# Side chains at a binder's interface with TusA

Our target is the sulfurtransferase TusA.

Target sequence: MSETVLDVKGLSCPLPVLKANKALRSLPAGARLTVLATDPASVKDFQAYARETGHALVSFSEGAGLYRFTLRKRKDTVASEAG

Starting binder: NEDDEDDAEEGEGESAPVAKGVARFVIRALKRRAKEAGPSERNRRGAAIMDRLDRILDKLSPARTRRFSRRVQRVAERAMRNPNAWMRVIRRFQ

Modelled complex:
């Protein structure tokens, strides 16, 4: 049960991304964060944020004025050689 | 089994590439808001300051990038508590 949901409904650019970034800092690499937003600029904002940071925007959906983004925290490079 | 760090001042655990990316996002978002706020000297100055911050970000060491990024993020968060918050962000980077 490692899914985290962040509610940023009602907030405007750049606050949804800033709060999402803060939440991701507390999560381990590869963890997912679900973000609930209402600002339509959030679509382009989270796309740009993922591109600039290397986080993945796994998916998003929209309906009834609600945007739901699923982000995955970037993994550092060589992660699987854990000995 | 290796959690004997010091009171590392950063304590935030944000990698430098991530810190750089979020700072760039914020800088560019604030520049866009300055341009959309209208043609005034203050707004033009704000956009120019953001261009300067964007260039500085490209030249910082990893440690300085993390510190700069946190400052940019904190200022933006505080400034966005008000409807015209970008003006306060610009004032803090004078």
């Amino acid at each position: 049960m490692s899914e985290t949901v962040l509610d940023v409904k009602g907030l405007s650019c750049p606050l949804p991304v800033l709060k999402a970034n803060k939440a991701l800092r507390s999560l381990p690499a590869g963890a997912r964060l679900t973000v609930l937003a209402t600002d339509p600029a959030s679509v382009k904002d989270f796309q740009a944020y993922a591109r600039e940071t290397g986080h993945a925007l796994v998916s998003f959906s929209e309906g009834a004025g609600l945007y739901r983004f699923t982000l995955r925290k970037r993994k550092d490079t060589v992660a699987s050689e854990a000995g | 089994n290796e959690d004997d760090e010091d009171d590392a001042e950063e304590g935030e655990g944000e990698s430098a590439p991530v810190a750089k990316g979020v700072a760039r996002f914020v800088i560019r978002a604030l520049k866009r808001r300055a341009k959309e706020a209208g043609p005034s000297e203050r707004n033009r100055r704000g956009a120019a300051i953001m261009d300067r911050l964007d260039r500085i970000l490209d030249k910082l060491s990893p440690a300085r990038t993390r510190r700069f990024s946190r400052r940019v993020q904190r200022v933006a968060e505080r400034a966005m508590r008000n409807p015209n918050a970008w003006m306060r962000v610009i004032r803090r980077f004078q």

Every structure and every effect of a swap here is inferred from computer predictions, with nothing measured.

## 1. V18L, R24K, F25H, R32T

We assess V18L, R24K, F25H and R32T together, and the binder is predicted to fall far below the start, our working design. Binder Leu18 keeps target Thr53 but loses His55 and Arg74, while binder His25 loses target Pro14. Salt bridges from binder positions 24 and 32 to target Glu52 and Asp45 also disappear. We can't separate these losses.

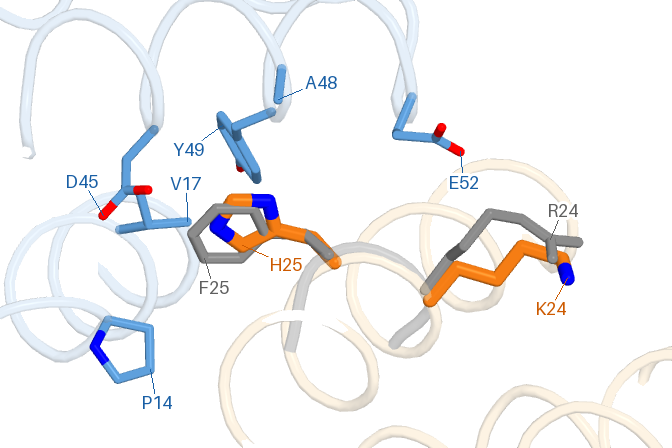
F25H and R24K near target Pro14, Asp45 and Glu52, with old side chains gray, new ones orange and target residues blue. In every panel, a dashed line is a polar contact in that particular model; the description keeps to bonds found in a majority of the models.

## 2. V18A

Let's talk about V18A, which leaves predicted binding about the same. Binder Val18 rests against target Thr53, His55 and Arg74, and alanine only grazes them. That packing appears dispensable.

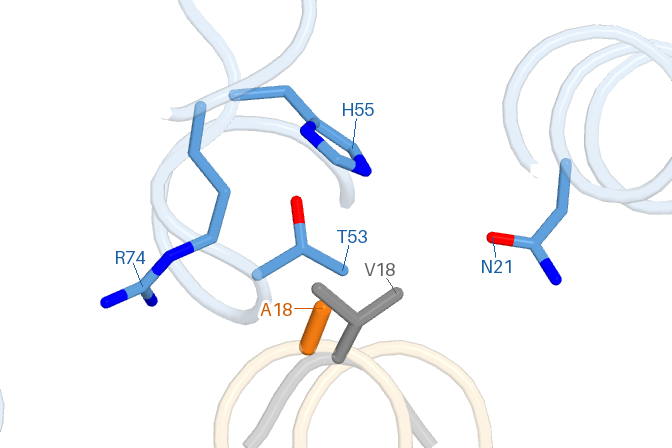
V18A beside target Thr53, His55 and Arg74.

## 3. E2D, V26T, A47P, D58N

We expect E2D, V26T, A47P and D58N together to make binding neither stronger nor weaker. Only binder position 26 has a steady target contact, and the more polar threonine loosens its hold on target Leu18, apparently at little cost.

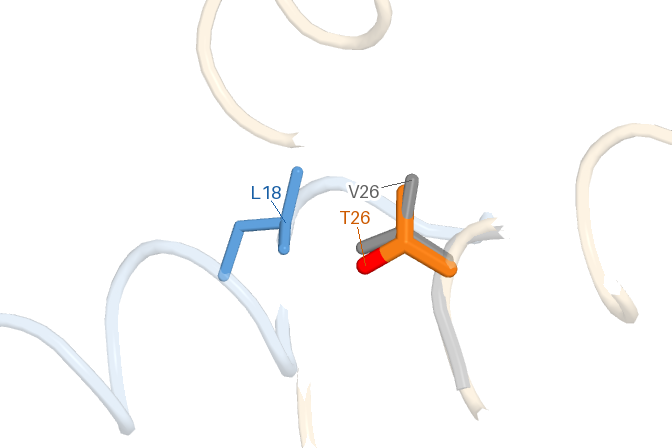
V26T beside target Leu18.

## 4. P17A

With P17A, the binder performs like the working design in the prediction. Proline and alanine both just brush target Glu52 and Arg74, so there is probably little to lose. Elsewhere, binder Glu77 settles against target Leu15.

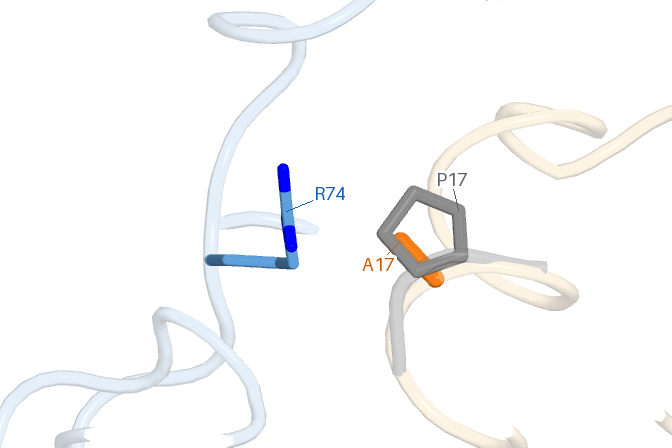
P17A near target Arg74.

## 5. M80V

Consider M80V, which makes no real difference to modelled binding. Binder Met80 covers target Pro14 and Leu15, while the shorter valine reaches only Leu15. Binder Glu77 also picks up that leucine, perhaps compensating.

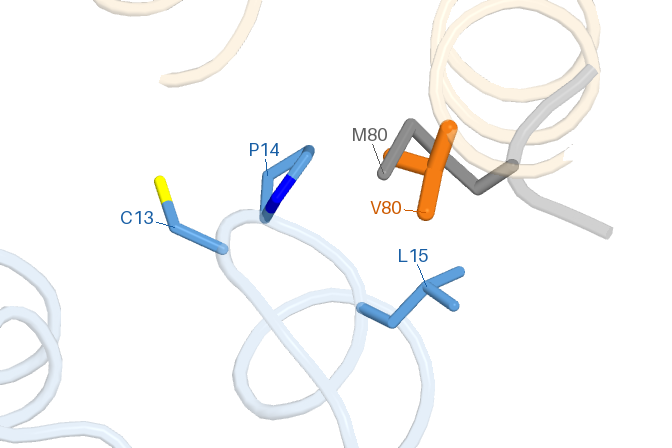
M80V beside target Pro14 and Leu15.

## 6. F25Y

There is reason to expect that F25Y leaves binding much as it was. The binder's ring still lies against target Pro14, Val17 and Asp45, and its new hydroxyl hydrogen-bonds to Asp45. That bond may only repay the cost of displacing water.

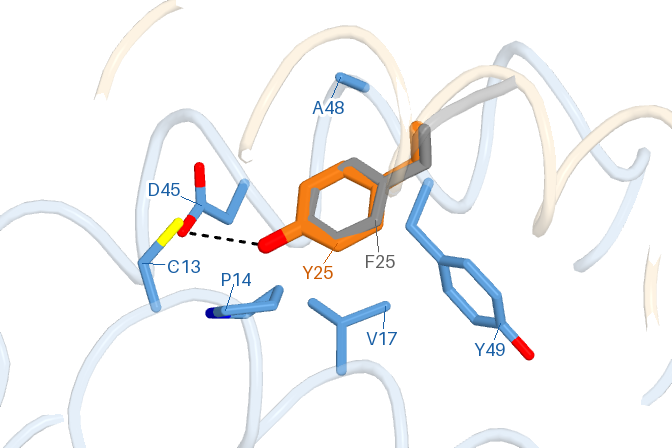
F25Y among target Pro14, Val17 and Asp45.

## 7. E12R, G21D, R28H, E77K

We assess E12R, G21D, R28H and E77K, and the predicted result is far below the working design. Binder Arg12 gains a backbone hydrogen bond to target Arg25, and binder Asp21 pairs with target Arg74. But the salt bridges from binder positions 28 and 77 to target Glu52 and Lys22 vanish, as does binder Val18's packing. New contacts don't guarantee a better design.

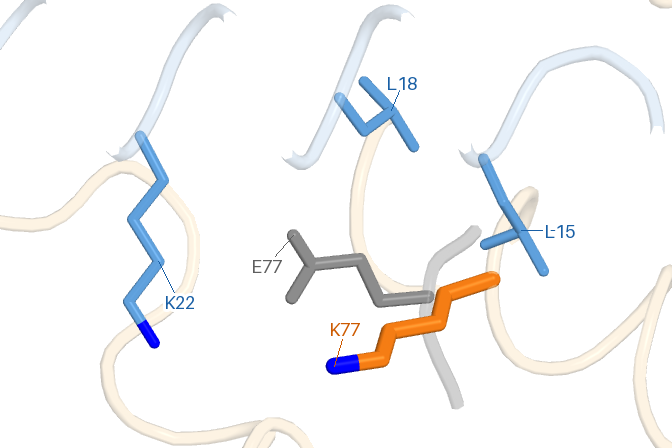
E77K near target Leu15, Leu18 and Lys22.

## 8. E14D, R70M, Q73Y, E77K

Let's take E14D, R70M, Q73Y and E77K, which together hurt predicted binding. Binder Asp14 keeps its polar bonds, and Met70 removes a positive charge near target Arg25. However, binder Tyr73 lacks glutamine's hydrogen bond to target Asn21, and binder Lys77 cannot pair with target Lys22. Binder valines 18, 22 and 26 also lose packing, so the cost may be shared.

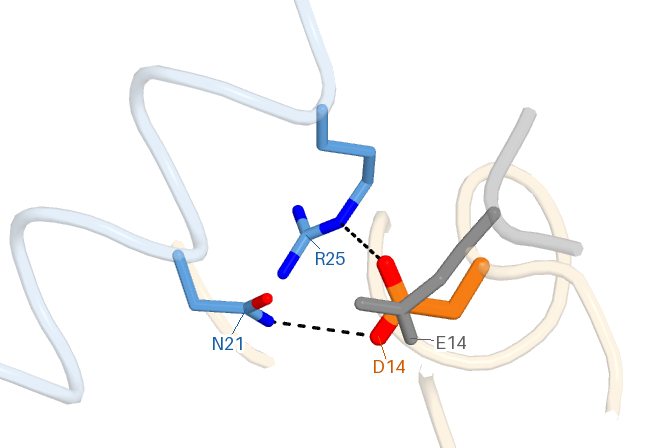
E14D beside target Asn21 and Arg25.

## 9. F25D

We expect F25D to weaken binding. The binder's aspartate touches target Tyr49 but gives up Pro14, Val17 and Asp45. Since tyrosine was tolerated, the likely problem is replacing a broad ring with a small negative group near greasy residues and another acid.

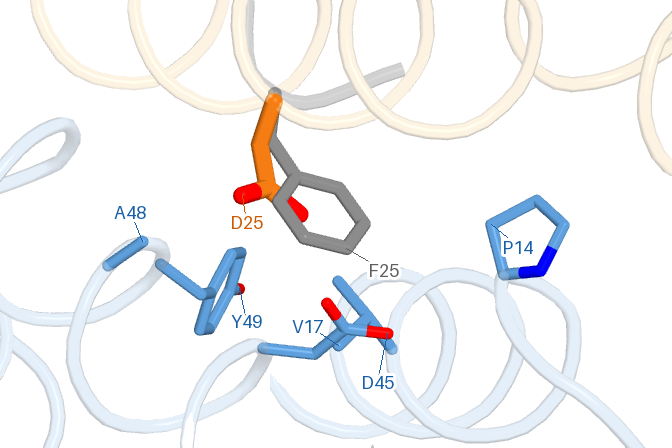
F25D near target Pro14, Val17, Asp45 and Tyr49.

## 10. R33E

With R33E, the modelled binder keeps pace with the working design. Either side chain only skims target Cys13, which may explain why reversing the charge matters so little here.

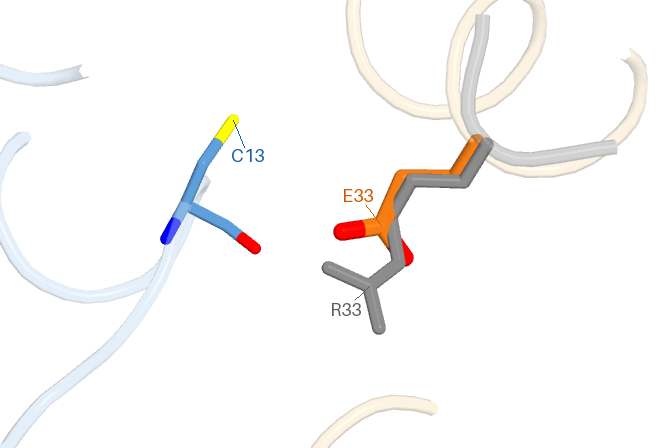
R33E near target Cys13.

## 11. E14Q

Now E14Q, which leaves predicted binding essentially unchanged. Binder Gln14 loses the salt bridge to target Arg25, but still leans on it and hydrogen-bonds to target Asn21. The charge seems optional.

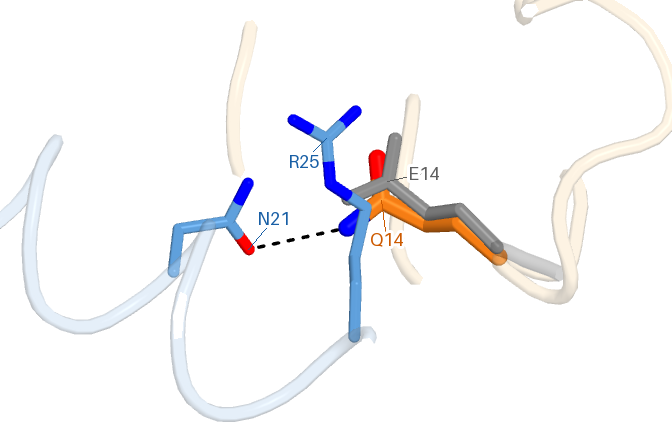
E14Q beside target Asn21 and Arg25.

## 12. E12R, V22P, F25L, R28K

There is reason to expect much weaker binding from E12R, V22P, F25L and R28K. Binder Arg12 finds no steady partner, Leu25 loses target Pro14, and Lys28 loses target Glu52. Binder Pro22 still meets target Asn21 and Tyr49, though proline can distort a helix. Binder Glu14's hydrogen bond to Asn21 goes too, and no single cause is isolated.

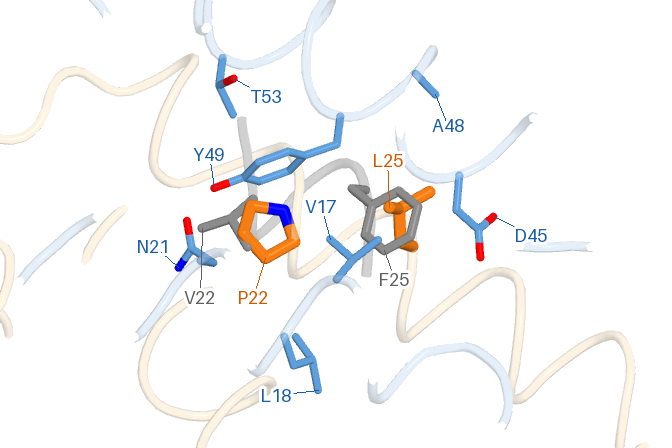
F25L and V22P near target Val17, Asn21, Asp45 and Tyr49.

## 13. R64E

We assess R64E, and the binder is predicted to outperform the working design by a wide margin. Neither side chain steadily touches the target, so direct contact doesn't explain this. Further along the same helix, binder Glu77 gains packing on target Leu15 and a salt bridge to Lys19. Perhaps removing positive charge from an arginine-rich helix helps it settle. This becomes our working design.

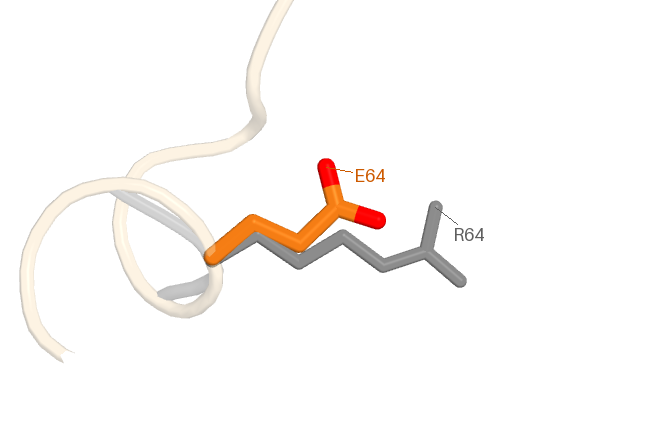
R64E, with no target residue close enough to draw.

## 14. R33K

Let's talk about R33K, which hurts predicted binding. In this working design, binder Arg33 hydrogen-bonds to the backbone of target Cys13, whereas lysine only rests against that residue. Binder Glu77 loses target Leu15 and Lys19, and binder Gln73 loses a hydrogen bond to target Arg25, though binder Ser15 gains one to target Asp76. Glutamate was tolerated here before R64E, so the cost probably depends on context.

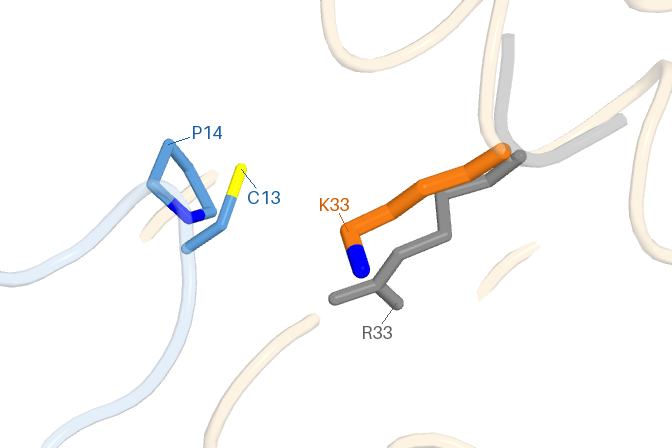
R33K beside target Cys13 and Pro14.

## 15. G11Y, E14H, G21A, R33D

We expect G11Y, E14H, G21A and R33D to make binding far weaker. Binder Tyr11 and Asp33 have no steady target contact, and His14 lacks the salt bridge to target Arg25. Binder Ala21 presses against target Glu52 and Thr53, while binder Val18, Val22 and Arg24 lose packing. Crowding at position 21 is one possible cause.

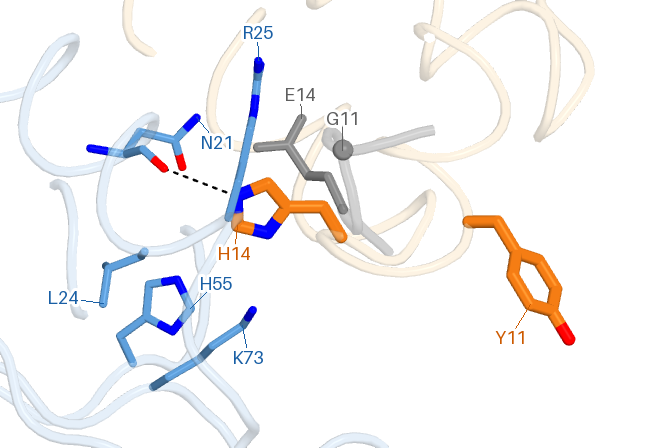
E14H and G11Y near target Asn21 and Arg25.

## 16. R33K, A34F, P83V, I90A

With R33K, A34F, P83V and I90A, the binder is predicted to beat the working design, and we carry all four forward. Binder Lys33 hardly reaches target Cys13, and the other new side chains make no steady target contact. Yet binder Phe25 gains target Ala48 and Tyr49, and binder Leu30 meets target Pro14. Better packing may outweigh the salt bridges lost by binder Arg24, Arg32 and Glu77. R33K alone was unfavorable, so its companions presumably matter, but we can't say which.

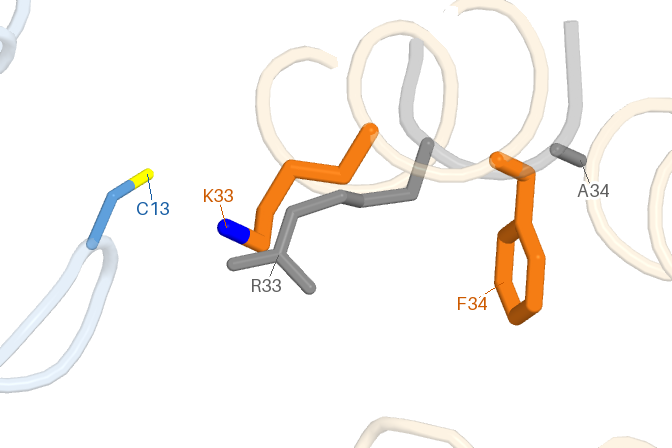
R33K and A34F near target Cys13.

## 17. G11E, E14L, Q73V, A76I

Consider G11E, E14L, Q73V and A76I, which greatly hurt predicted binding. Binder Glu11 has no steady partner, and Ile76 fits against target Pro14 and Leu18 while binder Met80 loses Pro14. Binder Leu14 and Val73 keep their packing, but their side chains cannot hydrogen-bond to target Asn21, and Leu14 cannot form the salt bridge to Arg25. Leaving Asn21 without these partners is a plausible cause, though not an isolated one.

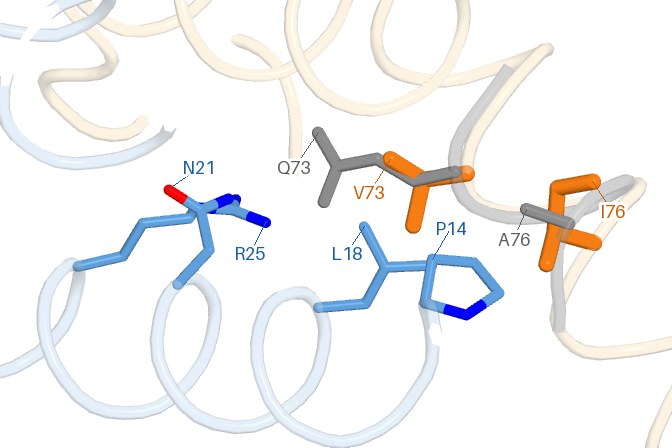
Q73V and A76I near target Pro14, Leu18 and Asn21.

## What this target wants

The best design is variant 16, carrying R64E, R33K, A34F, P83V and I90A. It is predicted to bind far better than the start, with a confidently modelled interface.

Final binder: NEDDEDDAEEGEGESAPVAKGVARFVIRALKRKFKEAGPSERNRRGAAIMDRLDRILDKLSPAETRRFSRRVQRVAERAMRNVNAWMRVARRFQ

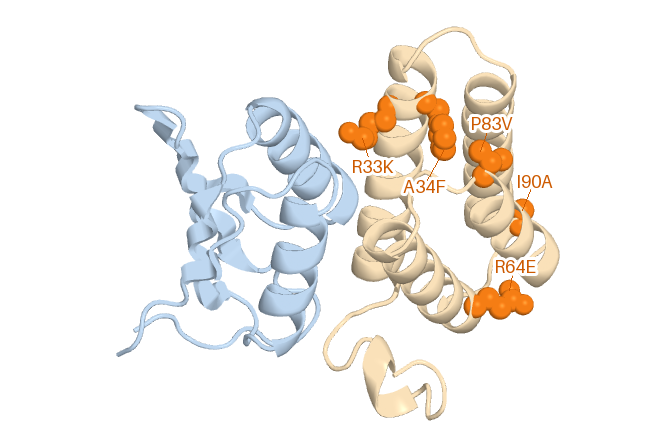
The final complex, with the target pale blue, the binder pale orange and changed side chains as orange spheres.

The predictions favor an aromatic ring at binder position 25, where phenylalanine finally lies against target Val17, Asp45, Ala48 and Tyr49. Around it, nonpolar binder residues supply packing: Val22 on target Asn21 and Tyr49, Val26 on Leu18, and Leu30 and Met80 on Pro14. Smaller side chains seem acceptable at 18 and 80.

They also favor hydrogen-bond partners for target Asn21, with glutamate or glutamine at binder position 14 and glutamine at 73. Away from the interface, they strongly prefer glutamate to arginine at 64.

They disfavor aspartate at 25, and lysine at 33 when added to R64E alone. Proline at 22, anything larger than glycine at 21 and lysine at 77 call for caution, though each appears only within unfavorable combinations. Extra polar bonds alone are no sure route to stronger predicted binding.